Nanobody variants against a 2-dehydro-3-deoxyphosphogluconate aldolase

The target was 2-dehydro-3-deoxyphosphogluconate aldolase/(4S)-4-hydroxy-2-oxoglutarate aldolase. Its site consisted mostly of loops and helices and included the N-terminus.

Target sequence: MVTFGNVLRSTRLVGIVRGDGVGNTRDAVRVLFESGVRLVEVSLTGPGALEAISAVQVPDGCWLGAGTVRTRSQVSAAIAAGATFAVSPALTESVAACVDAGLPILAGAFTPTEVETALSLGVEAVKLFPASAGGPAYLSALRQPFPDVPFVPVGGVGVAEAEAYLAAGAIAVGVGSPLVGDAASGGDLTALADRAARFVTLASS

Starting binder, a 115-residue nanobody: QLQLVESGGGLVQAGGSMRLSCAASRNVRFRPVGWHRQAPGKQRELVAKINIFGTDYADSVKGRFTISRDNTKNTVYLQMNSLKVEDTAVYYCAAEYGFLGQTYWGQGTQVTVSS

A model of the two together, with the target as the first chain:
């Protein structure tokens, strides 16, 4: 069966879009899917995020999620908009709400205690955030007591960082600005496709 | 953990109909759920599946079986019409849940189609 977890494990990449409005956000998400990025989240901090989620035609085998989901009402709104997964920056009330709704959630954690709490809540994977604070060495240290936990580093992850995190045993990486640049704010969509191809190629190797 | 409980099996005459139910202990709305069957001496085979992308069926049951879900009851159904003796098997519900979508199985329900 094609599951969120299987796509996460096989494609090893989550695209993170924070746009400036419905049209630019939708167009950036579409180009990411066309470029082979199969998992994309739209940050709810961007204007028109929920409307953009509703407006995207999601291809078969792709998952469109809501990012920066912090409250129970945001979970309900994301599901109503058509999101099929969620991402939180922390272990907020949204995590239990996603688990209760059966919605896959990447929940933000940084410390061993927060990782353990995320496990007890039943999350799909642990968003290691902000990844740049500890680097790949910190991930390697966390994996010693948590060898079976699916870690997804997010925050400051460009091409070189993505390669290093995957080599350190991350199951996937979450990439925002280094992938999207200004493309969700009216920037060049051809340049977005080129950046996406680089990340997709890296995640495939 | 996810628990799955199948019900609705039993004895039915060829040409008859039967509906199986799979009750899940957790919400499976956004999770793949499938029905599998195992006839005596054969390998377990996928019969029908439902996920966020739609439904799919084995060729041997296409047009006769329908998978559906009721998200308010956390239950997945298999409606079986025009039953044949070769449909006789133990029917298992399976769902993917938890870290990276581990597969969970029910204990199965016997379906016997008599001629």
């Amino acid at each position: 069966m094609v599951t969120f977890g299987n796509v996460l494990r096989s494609t090893r990449l989550v695209g993170i879009v924070r746009g400036d409005g419905v049209g630019n956000t939708r167009d950036a998400v579409r180009v990411l899917f066309e470029s082979g990025v199969r998992l994309v989240e739209v940050s709810l901090t961007g204007p028109g995020a929920l409307e953009a989620i509703s407006a995207v035609q999601v291809p078969d085998g792709c998952w469109l999620g809501a990012g920066t989901v912090r409250t129970r009402s945001q979970v309900s709104a994301a599901i109503a908009a058509g999101a099929t997964f969620a991402v939180s920056p922390a272990l907020t009330e949204s995590v239990a709400a996603c688990v209760d709704a059966g919605l896959p959630i990447l929940a933000g954690a940084f410390t061993p205690t927060e990782v353990e709490t995320a496990l007890s809540l039943g999350v799909e994977a642990v968003k290691l955030f902000p990844a740049s604070a500890g680097g790949p060495a910190y991930l390697s240290a966390l994996r010693q007591p948590f060898p079976d936990v699916p870690f997804v580093p997010v925050g400051g992850v460009g091409v070189a960082e993505a390669e290093a995190y995957l080599a350190a045993g991350a199951i996937a990486v979450g990439v925002g600005s280094p992938l999207v640049g200004d493309a969700a704010s009216g920037g060049d969509l051809t340049a977005l496709a080129d950046r996406a191809a680089r990340f997709v190629t890296l995640a495939s190797s | 953990q996810l628990q799955l409980v199948e019900s609705g099996g039993g004895l039915v005459q060829a040409g008859g109909s039967m509906r199986l139910s799979c009750a899940a202990s957790r919400n499976v709305r956004f999770r793949p759920v499938g029905w599998h069957r195992q006839a005596p001496g054969k390998q377990r085979e996928l019969v029908a599946k439902i996920n966020i992308f739609g439904t799919d069926y084995a060729d041997s049951v296409k047009g006769r079986f329908t998978i559906s879900r009721d998200n308010t009851k956390n239950t997945v159904y298999l409606q079986m019409n025009s039953l044949k003796v070769e449909d006789t098997a133990v029917y298992y519900c399976a769902a993917e849940y938890g870290f990276l979508g581990q597969t969970y199985w029910g204990q199965g329900t016997q379906v016997t189609v008599s001629s």

All structures and outcomes here came from prediction, and none was measured. Residues are numbered sequentially along each chain, without an antibody scheme. Each variant was made from the best design so far, called the template.

The first mutation was R to L at position 31, in CDR1. The arginine had formed a salt bridge with target E124 and a hydrogen bond to the backbone of target G102. The variant was predicted to be a much weaker binder than the template. It had no reliable placement, probably because leucine could supply neither polar interaction.

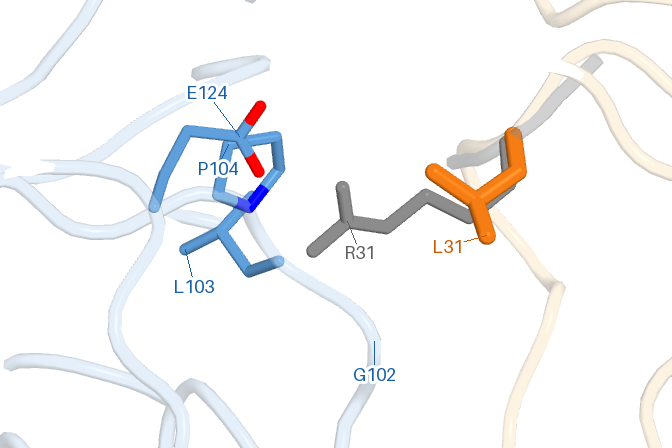
R to L at position 31, overlaid on the template pose, with the old side chain gray, the new one orange and target G102, P104 and E124 blue. Here and below, any dashes link polar atoms that lie close in one sampled model; the discussion ignores those that don't recur across predictions.

L to V at position 100 changed a CDR3 residue that lay against target G5, R9, P150 and I171 and hydrogen-bonded through its backbone to R9 and E124. Predicted binding went sharply downward, and the binding mode became uncertain. Valine is shorter and branches next to the backbone, so it may have fitted this surface poorly.

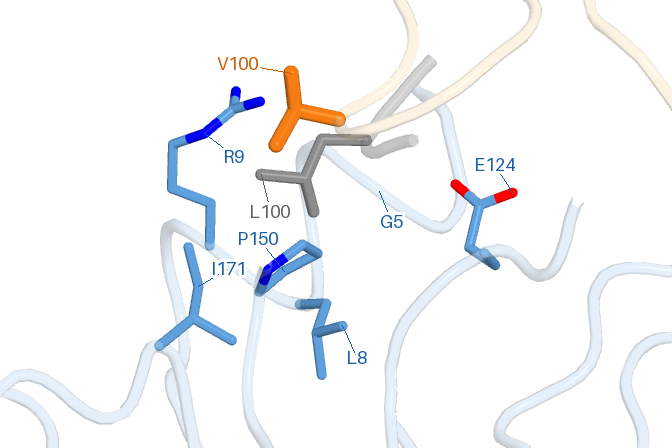
L to V at position 100, overlaid on the template pose, with target G5, R9, P150 and I171.

G to R at position 98 replaced a CDR3 glycine that only grazed target E124. The result was a large loss of predicted affinity, with no dependable model of the complex. Arginine may have been too bulky, or the loop may have needed the backbone freedom of glycine.

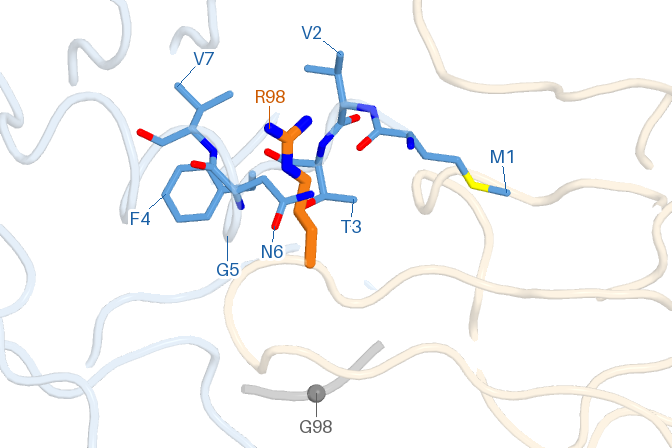
G to R at position 98, overlaid on the template pose, with target M1 through V7.

F to N at position 99 removed a CDR3 ring that rested against target L119, V123, E124 and P150. This variant was expected to rank far below the template. Its contacts could not be established, but a small polar amide was presumably a poor cover for this largely nonpolar patch.

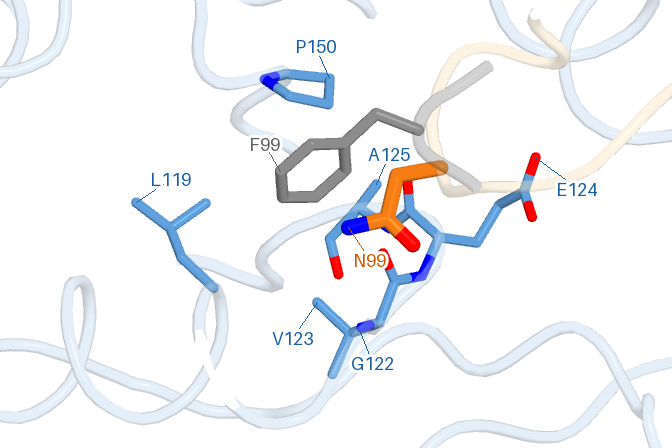
F to N at position 99, overlaid on the template pose, with target L119, V123, E124 and P150.

P to S at position 32 replaced a CDR1 proline that sat against target T3. The variant was modelled as a stronger binder and became the template. Serine only brushed T3, and binder F99 lost contact with target V123, so the contacts did not explain the gain. Freeing the backbone from the proline ring may have helped.

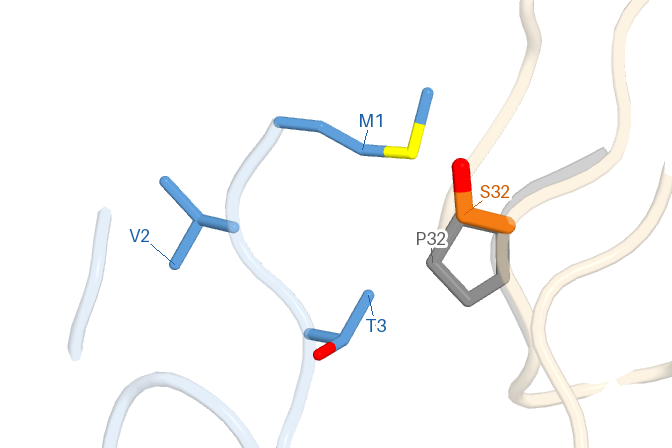
P to S at position 32, with target M1, V2 and T3.

Y to K at position 97, in CDR3, altered a tyrosine in marginal contact with target V99. Computed binding fell steeply, and no trustworthy arrangement emerged. The ring may have supported the loop's shape more than its slight target contact suggested.

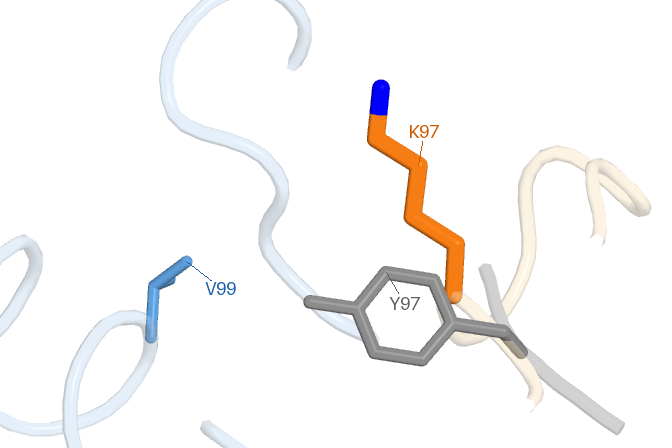
Y to K at position 97, with target V99.

Y to R at position 97 replaced the same tyrosine beside target V99. Predicted affinity showed a large loss, again without a reliable placement. Both results were consistent with a flexible, positive side chain being a poor substitute for the aromatic ring.

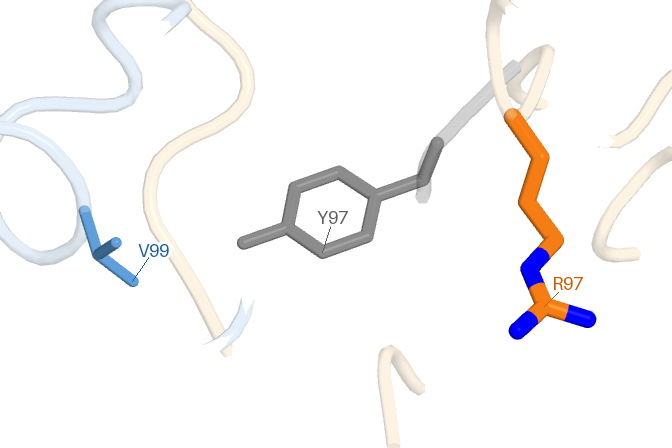
Y to R at position 97, overlaid on the template pose, with target V99.

L to I at position 100 changed a leucine that, in this template, only skimmed target R9. With isoleucine, the binder was predicted to rank far below the template, and its position was unresolved. Isoleucine matches leucine in size but branches early like valine, which suggested that shape mattered beyond hydrophobicity.

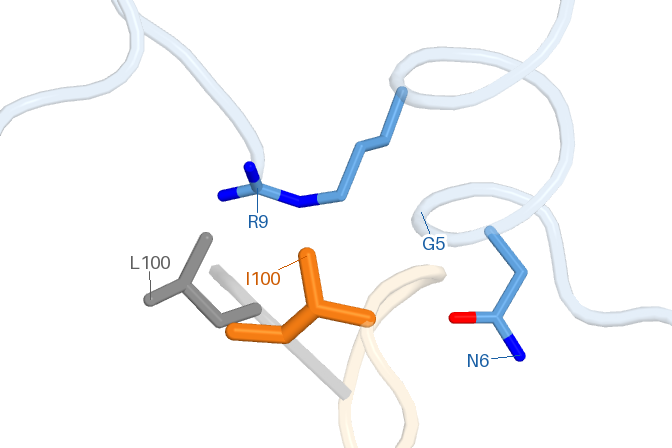
L to I at position 100, overlaid on the template pose, with target G5, N6 and R9.

F to Y at position 53 added a hydroxyl to a CDR2 ring nestled against target V2, D60, G61, C62 and W63. The variant was computed to be a much weaker binder, with no convincing complex. The hydroxyl may have lacked room or been buried without a hydrogen-bond partner.

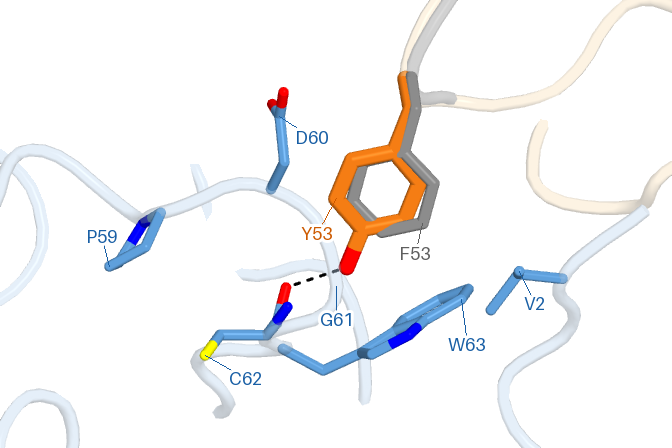
F to Y at position 53, with target V2 and P59 through W63.

The next variant combined F to L at position 99 with G to S at position 101. In the template, F99 contacted target E124, D148 and P150, while G101 had no persistent partner. Predicted binding moved upward, and both mutations were carried forward. L99 lay against target L119, V123 and P150. S101 hydrogen-bonded to the backbone of target G5 and, through both side chain and backbone, to target E124. Better nonpolar fit and the added hydrogen bonds were both plausible causes, but neither mutation was tested alone.

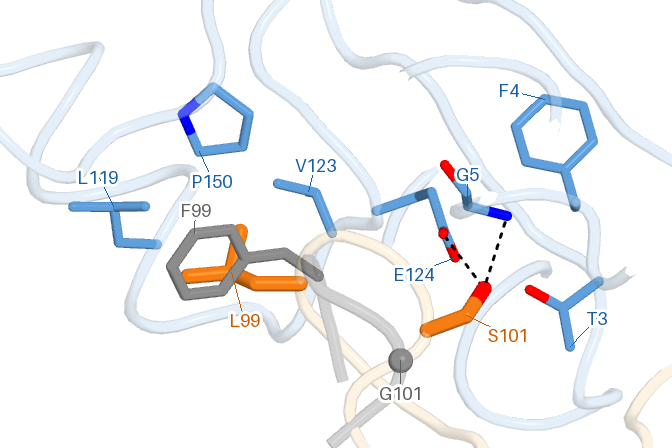
F to L at position 99 and G to S at position 101, with target G5, L119, V123, E124 and P150.

L to F at position 100 was then paired with S to G at position 101. L100 had contacted target P150 and I171 and shared a backbone-to-backbone hydrogen bond with E124, while S101 had bonded to target G5 and E124. The pair gave a large loss of predicted affinity and could not be placed with confidence. The ring may have crowded the site while glycine gave up the serine hydroxyl, though their effects could not be separated.

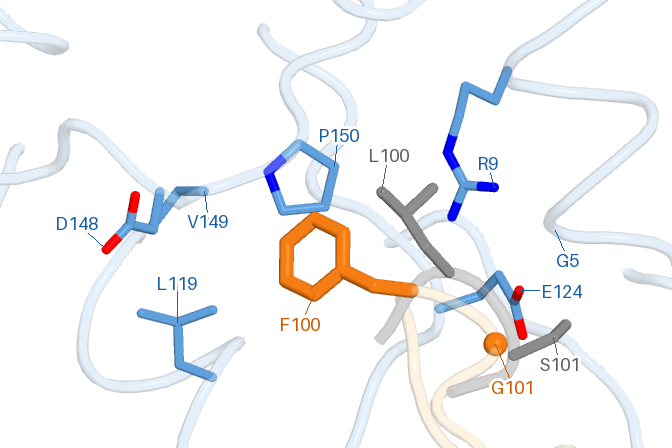
L to F at position 100 and S to G at position 101, overlaid on the template pose, with target G5, E124 and P150.

D to W at position 56 changed a CDR2 residue with no lasting target contact. The variant was expected to rank alongside the template, which was retained. Tryptophan found no stable partner either, suggesting that this position lay outside the working interface.

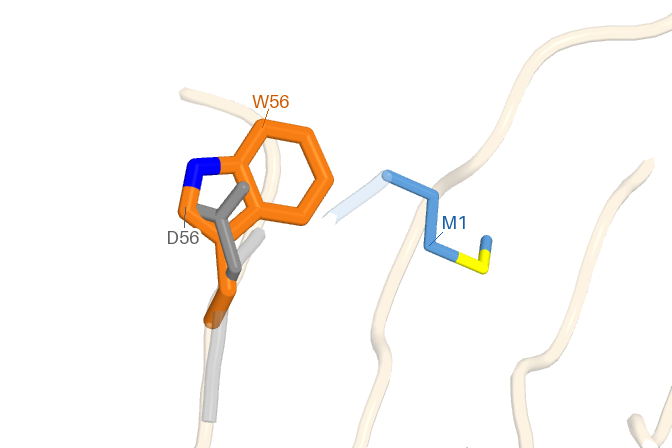
D to W at position 56, with target M1.

S to H at position 101 replaced the serine hydrogen-bonded to target G5 and E124. The variant was predicted to be a much weaker binder, and its binding mode was unclear. Histidine can also form hydrogen bonds, but its ring probably could not fit where the small hydroxyl had.

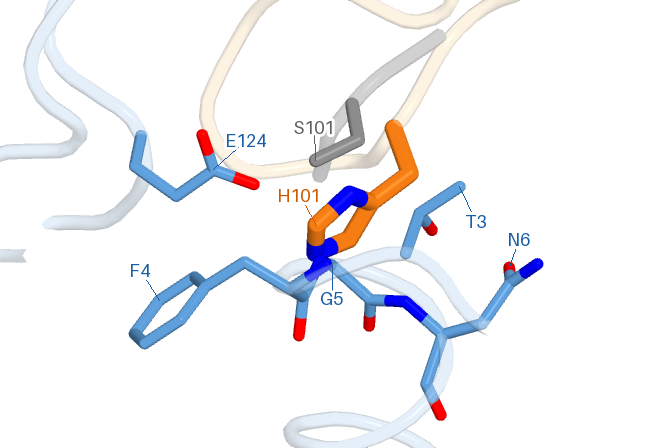
S to H at position 101, overlaid on the template pose, with target T3, G5 and E124.

F to G at position 53 removed the side chain that met target V2 and D60 through W63. Modelled binding dropped sharply. Glycine made only glancing contact with target M1. Elsewhere, binder N51 gained contact with M1, and binder L99 lost target V123. Together with the tyrosine result, this suggested a snug site that needed filling by a nonpolar ring.

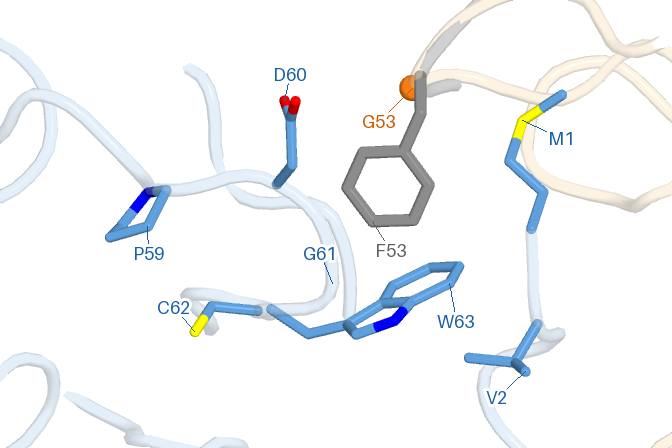
F to G at position 53, with target M1, V2 and D60 through W63.

K to S at position 49 shortened a CDR2 side chain that lightly touched target M1. Predicted affinity showed a gain, and the variant became the template. S49 had no consistent target contact, but binder S32 now rested against M1 and hydrogen-bonded to the backbone of target V2. The benefit therefore seemed indirect, with removal of the long, charged lysine perhaps letting the target's N-terminus settle against CDR1.

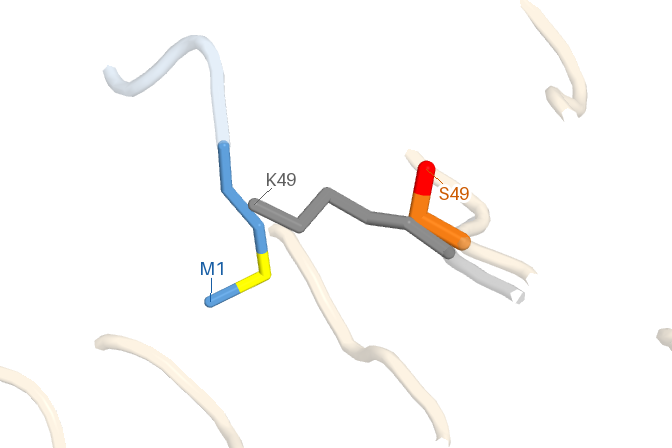
K to S at position 49, with target M1.

E to D at position 96 shortened a CDR3 residue that lay against target T3, near the like charge of target E124. With aspartate, the binder was predicted to rank above the template, and the mutation was kept. D96 still contacted T3 but was no longer close to E124, so reduced repulsion was the likely reason. The gain came even though binder N27 lost its hydrogen bond to the target D100 backbone and its contact with G102, and binder S32 lost its bond to target V2.

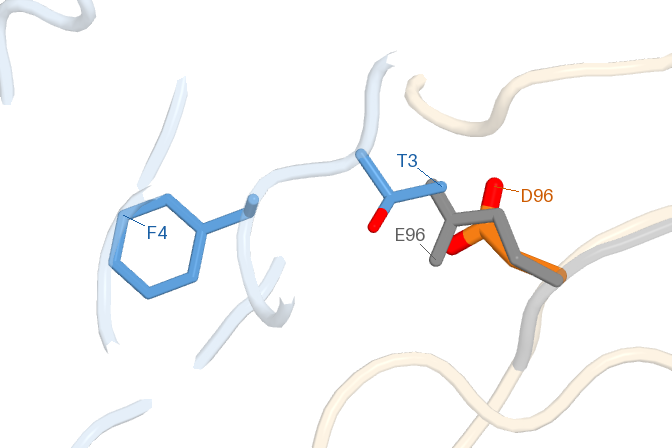
E to D at position 96, with target T3 and F4.

That variant was the best overall, with a confidently modelled interface and far better predicted binding than the start. It carried P to S at position 32, K to S at 49, E to D at 96, F to L at 99 and G to S at 101.

Final sequence: QLQLVESGGGLVQAGGSMRLSCAASRNVRFRSVGWHRQAPGKQRELVASINIFGTDYADSVKGRFTISRDNTKNTVYLQMNSLKVEDTAVYYCAADYGLLSQTYWGQGTQVTVSS

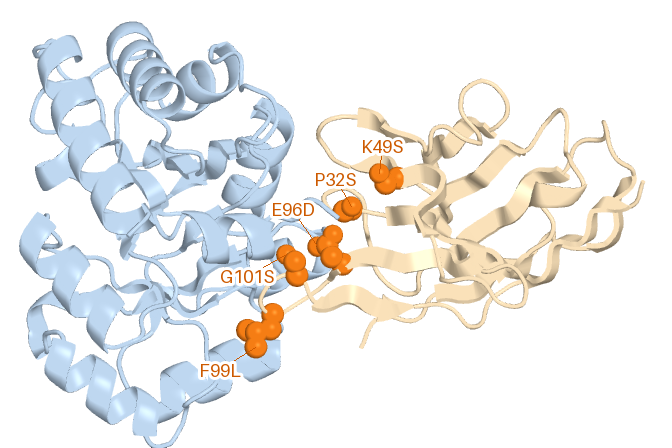
The whole final complex, with the target pale blue, the binder pale orange and side chains that differ from the start as orange spheres.

The predictions favored a binder that surrounded target E124 with polar partners: a positive R31, the backbone of L100 and a small hydroxyl at S101, with the nearby acid at position 96 kept short. Nonpolar contacts flanked this center. Binder F53 covered target D60 through W63, L99 met target L119 and P150, and L100 met target P150 and I171. Binder F30 and I52 also lay against the target around T84, though neither was varied. The models further preferred tyrosine at 97, which in the final complex hydrogen-bonded to the target V99 backbone, glycine at 98, and serines at 32 and 49 near the target's N-terminus.

The predictions argued against trading the charge at 31 for a nonpolar side chain, removing or hydroxylating the ring at 53, and placing long positive residues at 97 or 98. They also disfavored a small polar residue at 99, early branching at 100 and bulk at 101.